Scientist: The target is holo-[acyl-carrier-protein] synthase from Thermoprotei, or possibly one domain of it: MGGRLILGVGVDIESVSRLRNIRASVRERMINRILTDKEKAYCLGRVDPYPCIVARFCVKEAFVKALGIKDSWSIPFRDVEVLGRPPTLSARGKAKEILDKLGAKKIHISLSHTSDYAVAMVIIEG

The starting binder is a nanobody: QVQLQESGGGLVQAGGSLRLSCTYSGQTSLIRDLGWFRQAPGKERETVATISALDGGKQYADAVKGRFTISRDNAKDTVYLEMNSLKPEDTAVYYCASRGFFGSDPEDINWGQGTQVTVSS

Folding the sequences together gives this model.
């Protein structure tokens, strides 16, 4: 088919303690704004849910960074969903509209975490 | 819960320079990113420059690269936009903005009130 074209790359790293150490009502609101219902169910089913949650935050932040400066502040994080083994990214709403305008064909993600940190990378291929 | 106030706008001739300042207050420990945006009459608001509060990483719109510099002074809770080699197309209201770790929706962006920059030929 044609040659591969990388439309954008993003990376994000974040301390898990940033989520762990805030007041519970604030943390619950943050989780609900970051995660879809399916992601929330998946992460909260784990013994320590916070690395899972922060890793998904890192994927979503890396995704918006990969879109470039003009679009990175306009996308709700719940437009992006990270599910499956291995995890894959799906987009809806504003995120999907922007991907369609860019001619994006494939989105590659990778994420990892410890109890203390999470990191994610996103590559948008057209 | 983050309040932002811009200053430093004004009228300047093409080729000139201005420095915009934005002081922020409130729950500043939750700030992840700060940025400068601008809106010219009849146009959509656009990103000019951003800076990460976590690692100081900076990004610039193509139209301003090499001419504008964003910087942050943590001791003064202030973010700056140094604008050099100004052009008439830089004329706009300039807004300071922040977003936090949990501000995932565009509605959660904290905006300043804006400062007018006018570049005459």
């Amino acid at each position: 088919m044609g040659g591969r074209l990388i439309l954008g790359v993003g990376v994000d790293i974040e301390s898990v303690s940033r989520l762990r150490n805030i007041r519970a009502s604030v943390r619950e609101r943050m989780i609900n704004r970051i995660l879809t219902d399916k992601e929330k169910a998946y992460c909260l089913g784990r013994v320590d849910p916070y690395p899972c949650i922060v890793a998904r935050f890192c994927v979503k932040e890396a995704f918006v960074k990969a879109l470039g400066i003009k679009d990175s502040w306009s996308i709700p994080f719940r437009d992006v969903e990270v599910l499956g083994r291995p995890p894959t990214l799906s987009a809806r709403g504003k995120a999907k509209e922007i991907l369609d305008k860019l001619g994006a064909k494939k989105i590659h993600i990778s994420l990892s975490h410890t109890s203390d940190y999470a990191v994610a990378m996103v590559i948008i291929e057209g | 819960q983050v309040q932002l106030q811009e200053s430093g706008g004004g009228l300047v001739q093409a080729g000139g320079s201005l420095r915009l300042s934005c002081t922020y207050s409130g729950q500043t420990s939750l700030i992840r990113d700060l940025g400068w945006f601008r809106q010219a009459p009849g146009k959509e608001r656009e990103t000019v420059a951003t800076i990460s509060a976590l690692d100081g990483g900076k990004q610039y719109a193509d139209a301003v690269k090499g001419r504008f510099t964003i910087s942050r002074d943590n001791a003064k809770d202030t973010v700056y936009l140094e604008m050099n080699s100004l052009k008439p197309e830089d004329t706009a209201v300039y807004y300071c903005a922040s977003r936090g770790f949990f501000g995932s929706d565009p509605e959660d962006i904290n905006w300043g009130q804006g400062t007018q920059v006018t570049v005459s030929s």

Where do they meet?

Colleague: Every structure and binding effect here is inferred by computation, not observed. Numbering is sequential along each chain, with no antibody scheme. Target W73 lies against binder D33, F37, T50, R99 and I109. Binder R32 pairs with target E14 and E61, binder R99 with E61, and binder D108 with target R33. CDR3 also covers a hydrophobic target surface that includes M30, F57 and F77.

Scientist: What does G35N/F101M/S104Q/I109T do to the binder?

Colleague: Computed binding goes down sharply. Originally, binder G35 and I109 adjoin target W73, F101 rests on target R18, M30 and F57, and S104 meets target F77. The variant cannot be placed reliably, and no single substitution can be blamed. The start remains our reference, the best design so far.

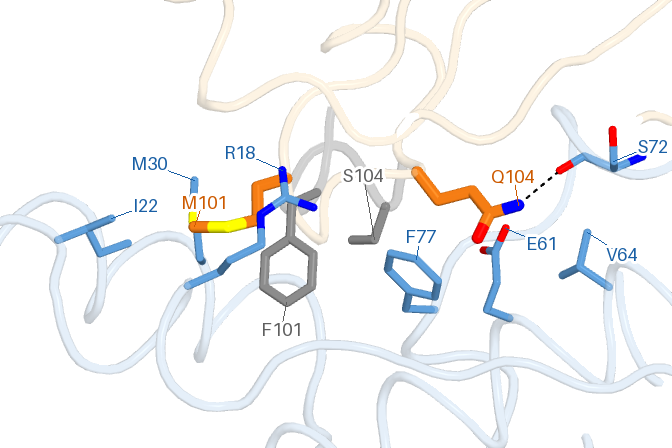
Binder S104Q and F101M, with old side chains in gray, new ones in orange, and target residues including R18, M30 and F77 in blue. The close-ups each come from a single predicted structure, whose polar contacts are dashed; the text counts only contacts that most of the models share.

Scientist: And D33S/S104D/P106T/D108G?

Colleague: It is disfavored by the calculation. It removes binder D33's charge from beside target E61, but also the acid pairing with target R33 and the proline resting on target S74 and P76. Those losses may outweigh any relief, though the new pose is too uncertain to tell.

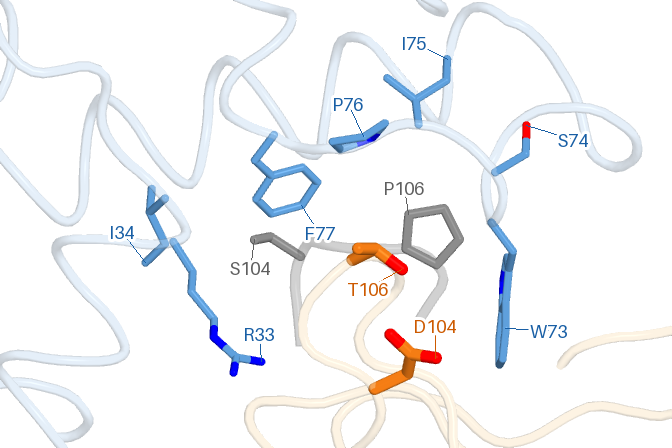
Binder S104D and P106T, overlaid on the reference pose near target S74, P76 and F77.

Scientist: What about G35H alone, in CDR1?

Colleague: The modelled interface deteriorates badly. Glycine only grazes target W73, and there may be no room for a histidine ring there. Without a dependable pose, that remains an inference.

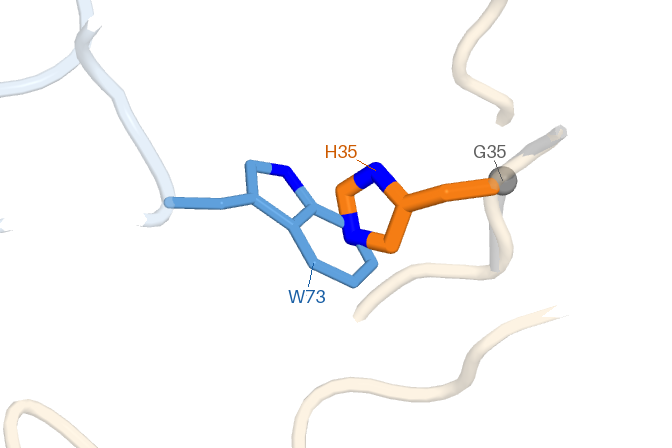
Binder G35H, overlaid on the reference pose beside target W73.

Scientist: How does F101E fare in CDR3?

Colleague: Computed binding goes down. Glutamate forms a salt bridge with target R18 but gives up phenylalanine's contacts with M30 and F57. Among other shifts, binder R32 loses its bridge to target E61. The new charge pair apparently does not repay the lost hydrophobic packing.

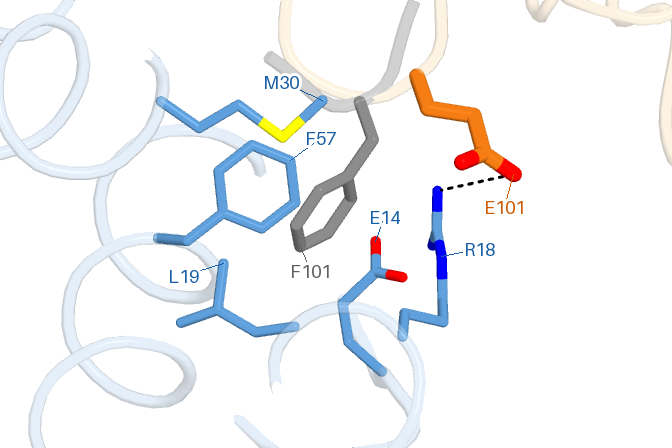
Binder F101E with target R18, M30 and F57.

Scientist: What happens with R32K in CDR1?

Colleague: The calculation favors it, and it becomes the reference. Lysine still lies against target F57 and E61, but bridges to D12 instead of E14 and E61, despite the nearby positive charge of target K65. It may suit the acidic cluster better in this particular design.

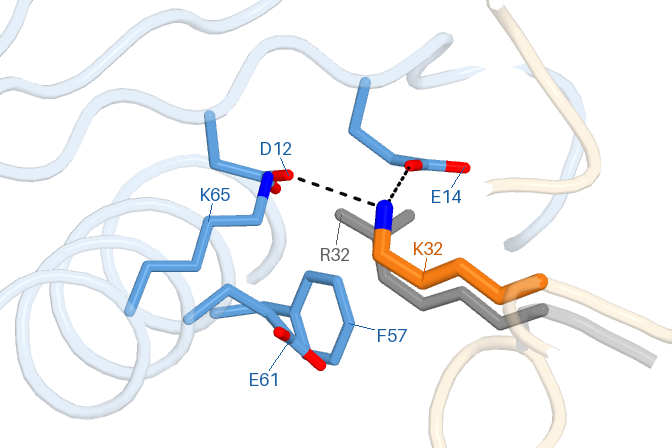
Binder R32K among target D12, E14, F57, E61 and K65.

Scientist: And adding G103A in CDR3?

Colleague: The modelled interface improves greatly, so alanine is carried forward. Glycine has no stable target contact, and alanine merely brushes target F57 and F77. Its neighbors gain more: binder F102 reaches target I22, while S104 meets target I34 and forms a backbone hydrogen bond with F77, although some contacts elsewhere disappear. Alanine restricts the backbone more than glycine does, so it may hold the loop in a useful shape.

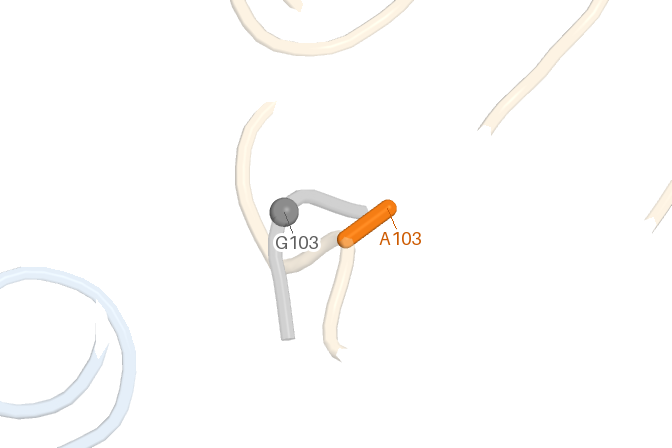
Binder G103A, with no target residue near enough to draw.

Scientist: What comes of L30R/D33Y/S104A?

Colleague: Computed binding goes up, giving a new reference. Binder D33 sits near the like-charged target E61, whereas tyrosine hydrogen-bonds to E61 and K65 and stays against W73. Binder A104 keeps serine's contacts and adds target R33, and binder K32 gains a bridge to E61. Position 30 has no lasting contact either way. Replacing repulsion with hydrogen bonds is a plausible benefit, but the substitutions' effects cannot be separated.

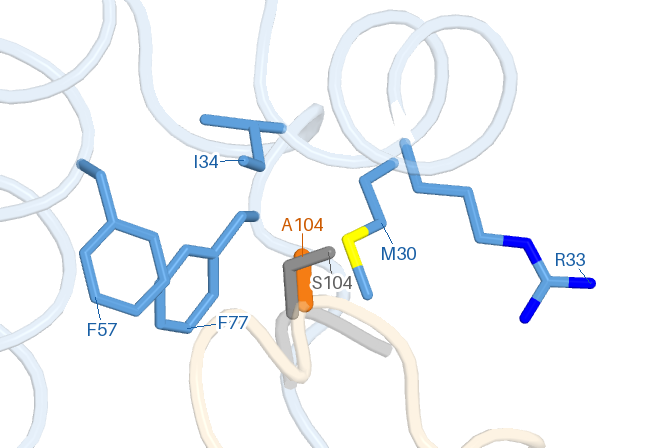
Binder S104A with target R33, I34 and F77.

Scientist: What about F101W/F102Q/A104F/I109W?

Colleague: That is strongly disfavored by the calculation. In the reference, binder F101 touches target R18, while F102 nestles among R18, L19, I34, V54 and F57. Glutamine would put a polar group in that largely oily patch, and bigger rings at 104 and 109 could crowd target F77 and W73. No trustworthy pose is available to check either idea.

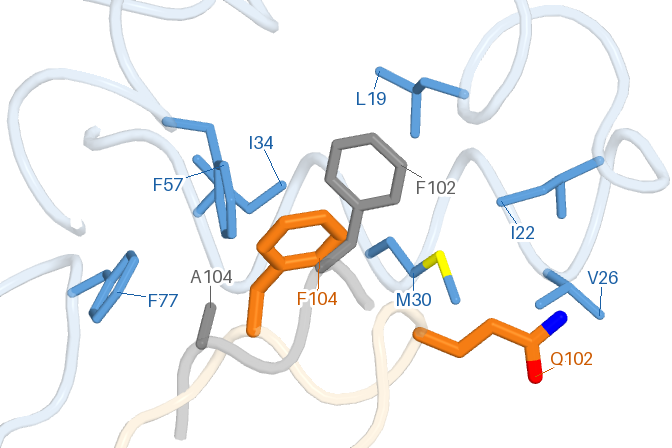
Binder F102Q and A104F, overlaid on the reference pose near target L19, I34, F57 and F77.

Scientist: And G35S/S98D/F101L/I109T?

Colleague: Computed binding drops steeply, and the binder's placement becomes uncertain. Binder G35, S98 and I109 all border target W73, so making them more polar may spoil the surroundings of its ring. Leucine also removes the aromatic face against target R18, leaving the cause unresolved.

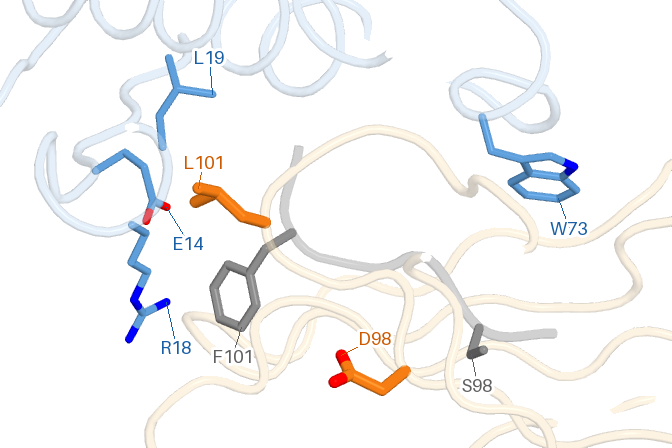
Binder F101L and S98D with target E14, R18, L19 and W73.

Scientist: What if A103G puts the glycine back?

Colleague: The modelled interface deteriorates severely, so alanine stays. The faint contact with target F77 disappears, as does binder Y33's hydrogen bond to target E61. This methyl group has a large predicted effect in both directions despite touching so little, consistent with a role in loop shape.

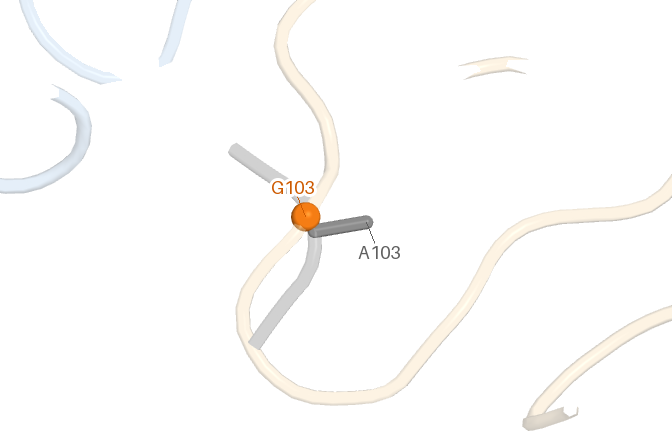
Binder A103G, with no target residue within drawing range.

Scientist: Does T28I in CDR1 change anything?

Colleague: Computed binding holds about level. Neither side chain makes persistent contact with the target, and the reference keeps threonine.

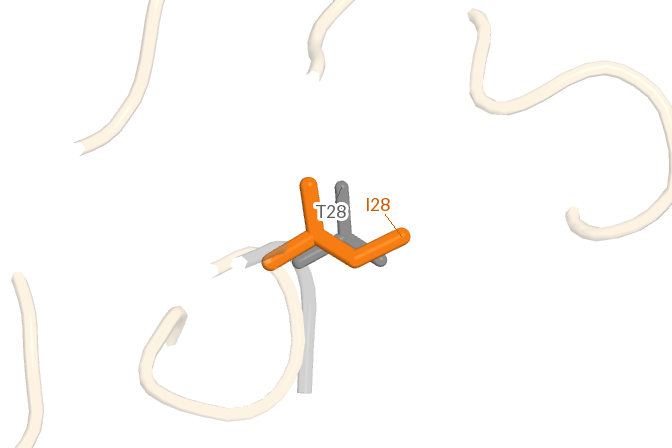
Binder T28I, with no target residue close enough to show.

Scientist: How about D108E?

Colleague: The calculation is essentially indifferent. Both acids form a salt bridge with target R33. The longer glutamate also lies against that arginine, without evident benefit, so aspartate remains.

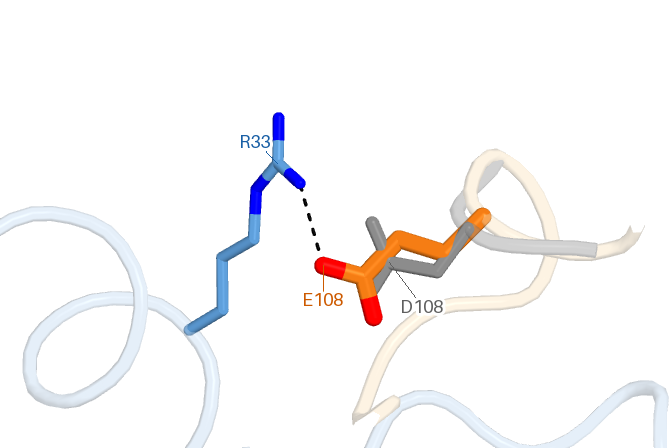
Binder D108E beside target R33.

Scientist: And S98N in CDR3?

Colleague: The modelled interface is about as good as before. Either small polar residue just skims target W73. Binder F102 loses contact with target V54 at no apparent cost, and the reference is unchanged.

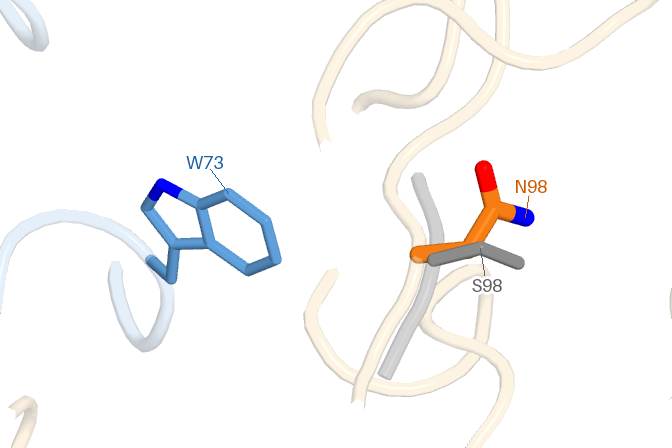
Binder S98N beside target W73.

Scientist: What does K32R/G57S/K58T/D105S do?

Colleague: Computed binding rises, and this becomes the reference. Binder K32 by now bridges to target D12, E14 and E61; arginine keeps D12 and E14 and sits near target K65. CDR2 positions 57 and 58 have no stable target contact before or after. Binder S105 touches target R33 more lightly than aspartate does, while binder E107 now leans on it. These contacts do not clearly explain the gain, and arginine cannot take the credit, especially as the earlier single substitution favors lysine.

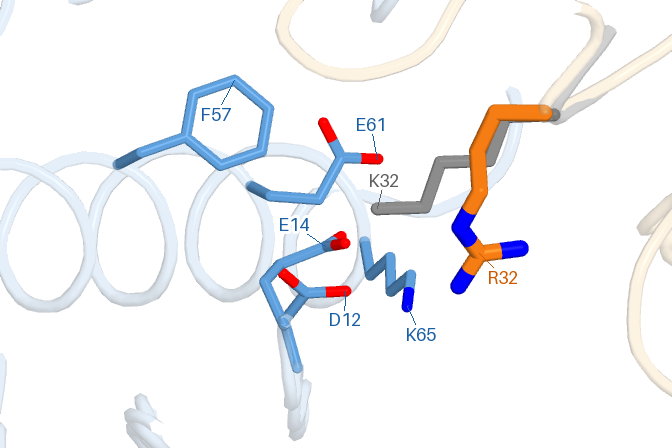
Binder K32R among target D12, E14, F57, E61 and K65.

Scientist: And F101Y?

Colleague: Computed binding stays much the same. Both rings rest on target R18, so the hydroxyl seems to add little. Binder E44 no longer sits near the like-charged target D71, but there is no net gain, and phenylalanine is retained.

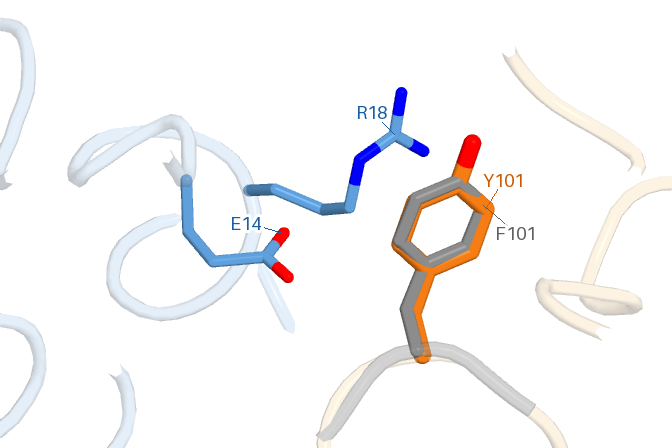
Binder F101Y with target E14 and R18.

Scientist: Which design is best overall?

Colleague: The one carrying L30R/D33Y/G57S/K58T/G103A/S104A/D105S, with position 32 back at arginine. It has a confidently predicted interface and is strongly favored over the start: QVQLQESGGGLVQAGGSLRLSCTYSGQTSRIRYLGWFRQAPGKERETVATISALDGSTQYADAVKGRFTISRDNAKDTVYLEMNSLKPEDTAVYYCASRGFFAASPEDINWGQGTQVTVSS

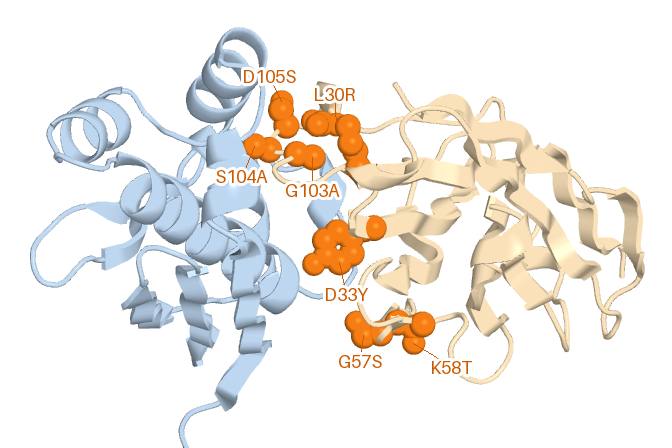
The whole final complex, with the target in pale blue, the binder in pale orange and side chains that differ from the start as orange spheres.

Scientist: So what does this target want from a binder?

Colleague: The predictions favor enclosing target W73 with binder Y33, F37, T50, R99 and I109, with glycine kept at 35. For the target's acidic cluster, they favor positive side chains at binder 32 and 99, and the best design offers a neutral hydrogen-bonding tyrosine at 33. In CDR3, they favor phenylalanine or tyrosine at 101 against target R18, and either acid at 108 against target R33. The best design also fills the hydrophobic patch with binder F102 and sets a small A104 against target F77. The clearest single preference is alanine over glycine at binder 103.

The calculations argue against histidine at 35 and glutamate at 101. More tentatively, since those substitutions come in groups, they discourage a polar residue at 102, large rings at 104 and 109, and making 35, 98 and 109 more polar together around target W73.